Engineer: A tryptophan in a loop of human EPS8L2 marks the site for this nanobody, alongside several strands of the target.

The target sequence is: MHETSQYHVQHLATFIMDKSEAITSVDDAIRKLVQLSSKEKIWTQEMLLQVNDQSLRLLDIESQEELEDFPLPTVQRSQTVLNQLRYPSVLLLVCQDSEQSKPDVHFFHCDEVEAELVHEDIESALADCRLGKKMRPQTLKGHQEKIRQRQSILPPP

The starting nanobody is: EVQLVESGGGLVQPGGSLRLSCAASGFTFKNVAMSWVRQAPGKGLEWVATILQSGGFTDYVDSVQGRFTISRDNAKKSLYLQMNSLRAEDTAVYYCAREPFRFYGSKLYFDKRGQGTLVTVSS

In silico complex, binder last:
């Protein structure tokens, strides 16, 4: 029953939350983003953020090809970042699937719809997913296949 | 359907040169960063070079800095690697790889790569 929403966003950065990168908290990740921004080392990428009843999807803005898929059970945290960056309206997402030893934190500038509204939609989808979790245990099958593709960027197979 | 097709590999003597090409289709090539990665026989994948969307920023692994040049032609949807002063340790299968969005840190994420093109550097 959750209606699909789509938002124009700018991806700012993704970090691995790992001690070796000095990123062990969301606050560490925010500080790193501010540091990169002050050095003009952020290369933004426009994309669509789609919220549906199964996942958050990142789509190429021109072709709408899927760039990434975050099944809702893998989304640990959604949060807004206000007045701490040169970007006035920022959304962060913390995601970790079963194949990852450490989560990733993704930052988006929400340039059309305020990050708080996007965040509220995401929180609604997460809440609905938790209530329906036991009724759809096999909805993650497609994501599991993509997890195998992501493993190819790690040390050799 | 996303396709990346590498070409230009071959057998070359040490000190020689090769130019690798990658033809891209099925996505908005100009909107994504592109990389070359390589896999030596019996070894893991090694990142070689990255070029950002506009071509205005490039970066290289230390072992190829000054010898290899990455470039792109967004109008032709093509990625290139000019390899000069080749050494035996450059022997590998070279893959064109797509970076779907920017990861910062010590590890890179590539969601698509081609079948590769073999470069053999042998006297």
């Amino acid at each position: 029953m959750h209606e699909t929403s789509q938002y124009h966003v700018q991806h700012l950065a993704t970090f691995i939350m790992d001690k070796s990168e000095a990123i062990t908290s969301v606050d560490d990740a925010i500080r790193k983003l501010v540091q990169l921004s002050s050095k003009e080392k952020i290369w933004t990428q426009e994309m669509l953020l789609q919220v549906n009843d199964q996942s958050l999807r990142l789509l190429d803005i021109e072709s709408q090809e899927e760039l990434e898929d975050f099944p809702l059970p893998t989304v640990q945290r959604s949060q807004t970042v206000l007045n701490q960056l040169r970007y006035p309206s920022v959304l962060l997402l913390v995601c970790q699937d079963s194949e990852q030893s450490k989560p990733d934190v993704h930052f988006f500038h929400c340039d059309e719809v305020e990050a708080e509204l996007v965040h509220e939609d995401i929180e609604s989808a997460l809440a609905d997913c938790r209530l329906g979790k036991k009724m759809r245990p096999q909805t993650l099958k497609g994501h599991q296949e993509k997890i195998r593709q992501r493993q190819s960027i790690l040390p050799p197979p | 359907e996303v396709q990346l097709v590498e070409s230009g590999g071959g057998l070359v003597q040490p000190g020689g040169s090769l130019r690798l090409s990658c033809a891209a289709s099925g996505f908005t090539f100009k909107n994504v960063a592109m990389s070359w990665v390589r896999q030596a026989p019996g070894k893991g994948l090694e990142w070689v070079a990255t070029i950002l969307q506009s071509g205005g920023f490039t970066d290289y692994v230390d072992s190829v800095q000054g010898r290899f040049t990455i470039s792109r032609d967004n109008a032709k949807k093509s990625l290139y690697l000019q390899m000069n002063s080749l050494r035996a340790e450059d022997t590998a299968v070279y893959y064109c790889a797509r970076e779907p969005f920017r990861f910062y840190g010590s590890k890179l994420y590539f969601d698509k790569r081609g079948q590769g093109t073999l470069v053999t550097v042998s006297s």

How do they meet?

Analyst: Every complex here is a computed model, and every binding outcome is a prediction from it rather than a measurement. Numbering runs sequentially along each chain, not by an antibody scheme. The tryptophan is target Trp43, against which the binder's CDR2 rests Leu52 and Phe57. CDR3 lays Phe101, Phe103 and Tyr104 around the target strand containing Thr14, while CDR1 reaches an acidic loop at target Asp60 and Glu62.

Engineer: What does F103H do in the binder's CDR3?

Analyst: Predicted binding is about level, so the start remains the running best. Phe103 lies against target Thr14, Ile16 and Asp104, whereas the smaller histidine keeps only Thr14. The binder shifts, and new backbone hydrogen bonds from CDR1 to target Asp60 and Ser63 may offset the lost packing.

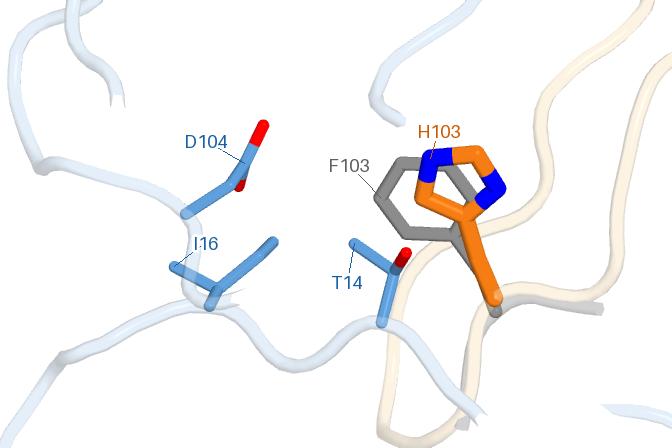
F103H, with the old side chain in gray, the new one in orange and target Thr14, Ile16 and Asp104 in blue. Dashes in these pictures mark polar contacts in a single prediction; the description keeps to bonds found in a majority of the models.

Engineer: And F103S at the same position?

Analyst: That brings a large predicted loss. The binder has no reliable placement, so its new contacts cannot be read. Serine is probably too small to cover the surface around target Thr14 and Ile16.

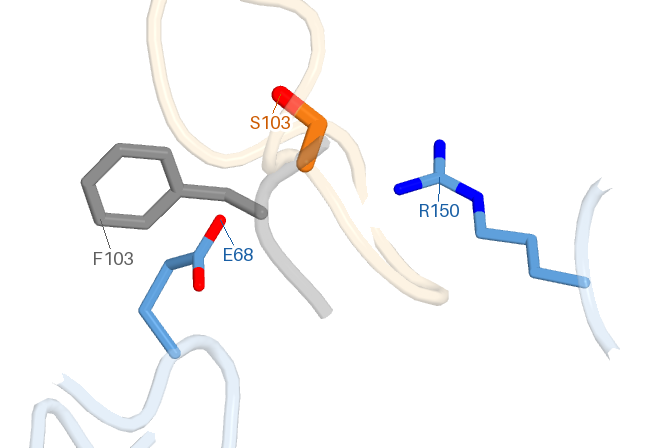
F103S, with the old binder overlaid on the new pose, near target Glu68 and Arg150.

Engineer: What about F101T, in the same loop?

Analyst: The predicted loss is large. Binder Phe101 nestles among target His11, Thr14, Leu58, Glu68 and His106, and with threonine no convincing complex emerges. A short, branched side chain presumably cannot span that patch as a flat ring does.

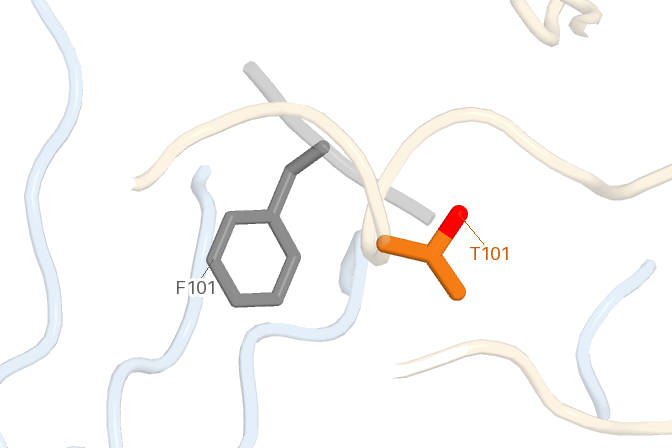
F101T, with the old binder overlaid on the new pose and no target residue near enough to draw.

Engineer: How does F103Y fare?

Analyst: It gives a predicted gain and becomes the running best. Tyrosine keeps the ring contacts with target Thr14, Ile16 and Asp104, and adds hydrogen bonds to Asp104 and Arg150. Its hydroxyl seems to suit the charged rim of this patch. Elsewhere, binder Val61 and Lys107 pick up target Pro156 and Leu154.

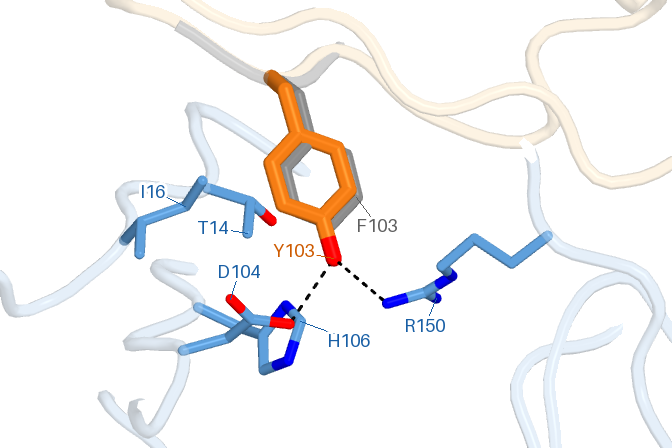
F103Y among target Thr14, Ile16, Asp104, His106 and Arg150.

Engineer: With Tyr103 carried forward, what comes of V32H in CDR1?

Analyst: The prediction is essentially unchanged, and valine stays. Binder Val32 has no consistent target contact, while histidine hydrogen-bonds to target Gln45. Other CDR1 contacts appear, but the salt bridge from binder Lys30 to target Glu62 is among those lost, so the changes may cancel.

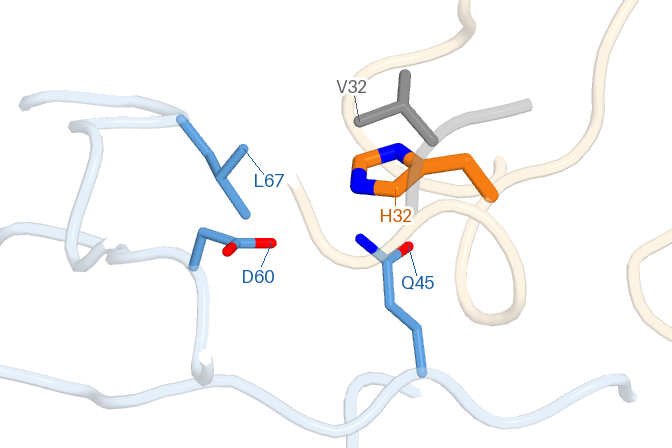
V32H beside target Gln45, Asp60 and Leu67.

Engineer: And V32W?

Analyst: A large predicted loss follows. Although valine makes no steady contact, tryptophan leaves the binder without a dependable pose. Its fused rings may be too bulky for the space, though no trustworthy contacts confirm that.

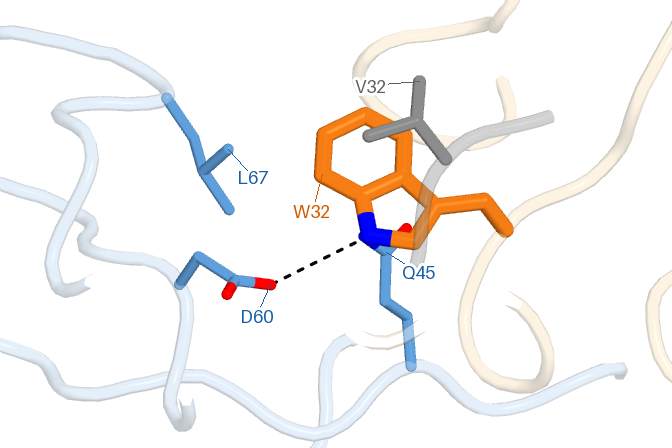
V32W beside target Gln45, Asp60 and Leu67.

Engineer: What happens with L108N in CDR3?

Analyst: This step is probably a predicted loss, so leucine stays. Binder Leu108 forms a backbone-to-backbone hydrogen bond with target Ile153, whereas asparagine only rests against that residue. Contacts rearrange along the target's C-terminal tail: binder Val37 loses Ile153, while binder Phe57 and Asp59 reach Pro157. Leucine may help hold the backbones in register.

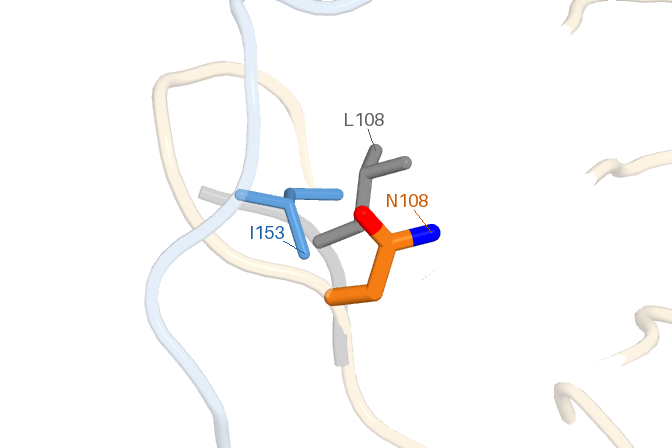
L108N next to target Ile153.

Engineer: What does V32Y do in CDR1?

Analyst: The result is a predicted gain, and Tyr32 joins Tyr103 in the running best. Unlike valine, tyrosine hydrogen-bonds to target Asp60 and leans on Leu67. It plausibly offers more reach than histidine with less width than tryptophan. The gain comes despite losing the salt bridge from binder Lys30 to target Glu62 and bringing binder Asp111 near the like charge of target Glu65.

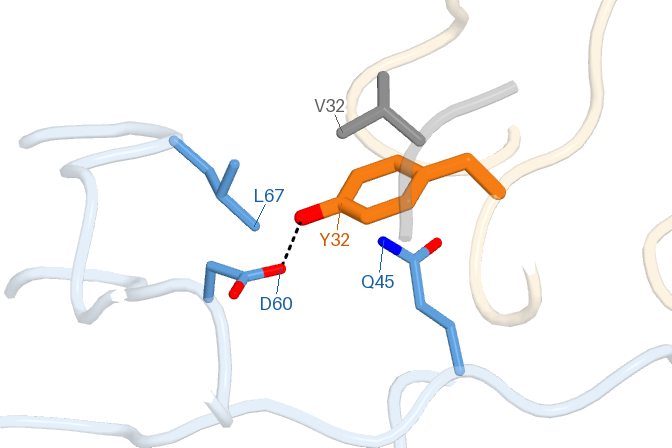
V32Y beside target Gln45, Asp60 and Leu67.

Engineer: How about L52M in CDR2?

Analyst: Methionine yields a predicted gain and is carried forward with both tyrosines. Old and new side chains both touch target Trp43, and binder Lys107 gains a contact with target Ser152. Flexible, unbranched methionine may fit the indole ring more closely, but the contacts alone do not settle the reason.

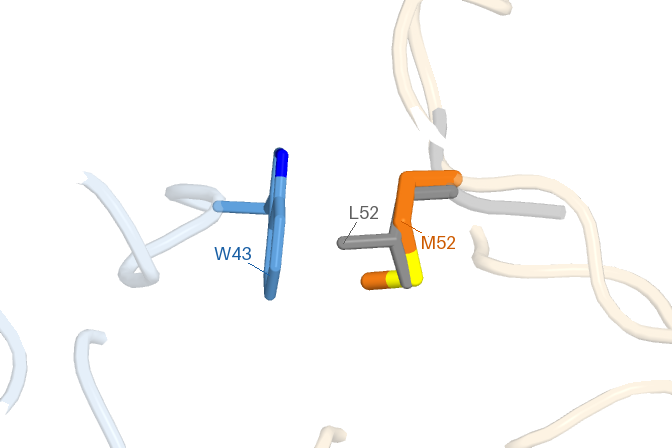
L52M next to target Trp43.

Engineer: What is the effect of P100T in CDR3?

Analyst: It produces a large predicted loss, and proline stays. Threonine keeps the backbone hydrogen bond to target Gln45 and adds packing with Leu67. Binder Lys107 loses target Ser152, but other contacts appear, so the contacts do not explain the drop. Proline restricts the backbone and may hold CDR3 in shape just ahead of its aromatic residues.

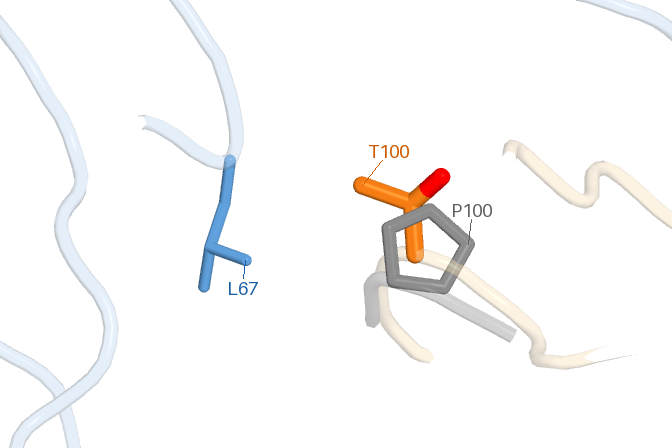
P100T next to target Leu67.

Engineer: And the CDR2 substitution F57S?

Analyst: The models predict a large loss. Serine still touches target Trp43, but offers far less surface than phenylalanine. Binder Thr28 also loses its packing with target Glu62, and binder Trp47 with Ile153, while new contacts form at the target's tail prolines.

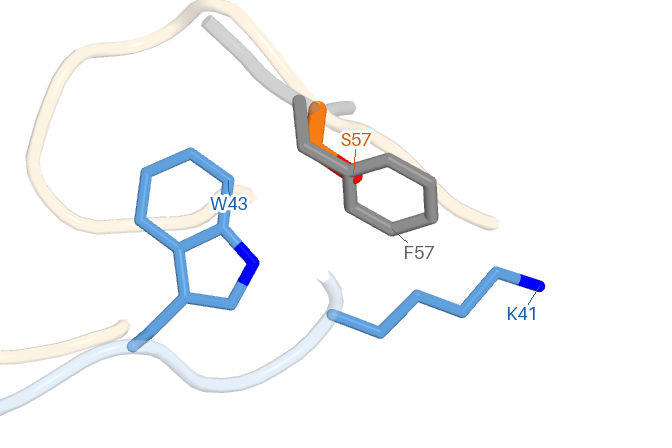
F57S beside target Lys41 and Trp43.

Engineer: What about F57G?

Analyst: Here the predicted loss is slight, and Phe57 stays. Glycine only grazes target Trp43, and the binder shifts, giving up some packing on target Ile153 while gaining some on Leu154 and Asp60. Since glycine also removes the ring, ring loss alone cannot explain serine's much larger cost. The shifted pose may compensate.

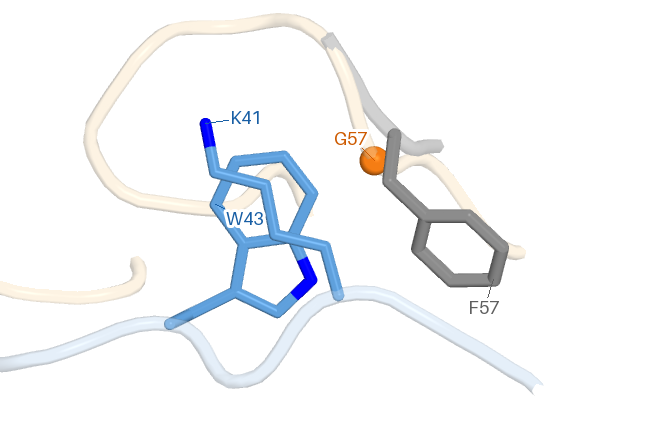
F57G beside target Lys41 and Trp43.

Engineer: How does F101K in CDR3 compare with the running best?

Analyst: It shows a large predicted loss. Phenylalanine's fit around target His11, Leu58 and His106 gives way to an uncertain placement. Lysine could in principle pair with target Glu68, but this step and the threonine step together suggest that the patch prefers a broad hydrophobic ring.

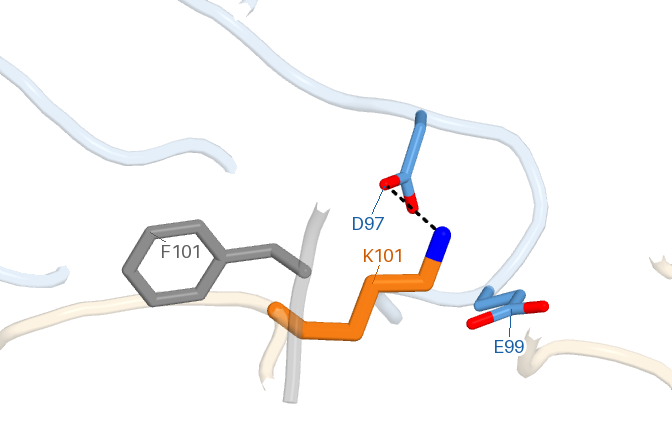
F101K, with the old binder overlaid on the new pose, near target Asp97 and Glu99.

Engineer: And R102W, one position along?

Analyst: A large loss is predicted, and arginine stays. Binder Arg102 pairs its backbone with that of target Thr14, while the tryptophan variant finds no credible pose. That bond does not itself require arginine, so the cause is unclear. A rigid indole may crowd the site or distort the loop.

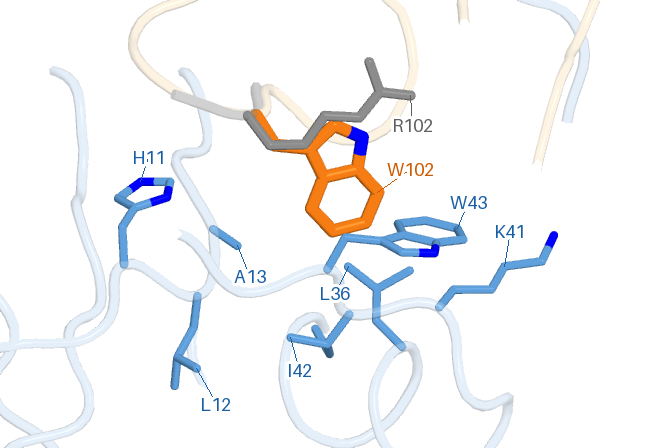
R102W among target His11, Leu12, Ala13, Leu36, Lys41, Ile42 and Trp43.

Engineer: Which design is best overall?

Analyst: The one carrying F103Y, V32Y and L52M, which has a confidently modeled interface and a large predicted gain over the start.

Its sequence is: EVQLVESGGGLVQPGGSLRLSCAASGFTFKNYAMSWVRQAPGKGLEWVATIMQSGGFTDYVDSVQGRFTISRDNAKKSLYLQMNSLRAEDTAVYYCAREPFRYYGSKLYFDKRGQGTLVTVSS

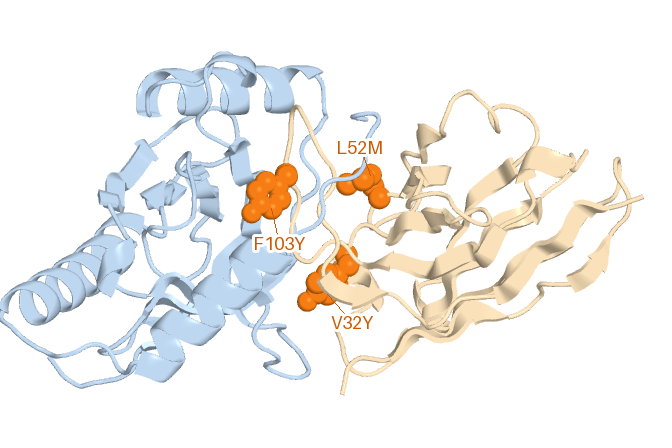
The whole final complex, with the target in pale blue, the binder in pale orange and the side chains changed by V32Y, L52M and F103Y as orange spheres.

Engineer: What does this target want from a binder?

Analyst: The predictions favor an aromatic CDR3 whose backbone pairs with target Thr14 through binder Arg102 and Tyr104. That means phenylalanine at binder position 101 and tyrosine at 103, which keeps its hydrogen bond to target Arg150 in the final model. Binder Pro100 and probably Leu108 are worth retaining. Tyr104 and the framework contacts with target Ile153 also belong to the interface, though no step tests them directly.

In CDR1, the predictions favor Tyr32, reaching target Asp60 and Leu67. In CDR2, they favor hydrophobic Met52 and Phe57 against target Trp43. They disfavor serine at binder positions 57 and 103, threonine at 100, threonine or lysine at 101, and tryptophan at 32 or 102.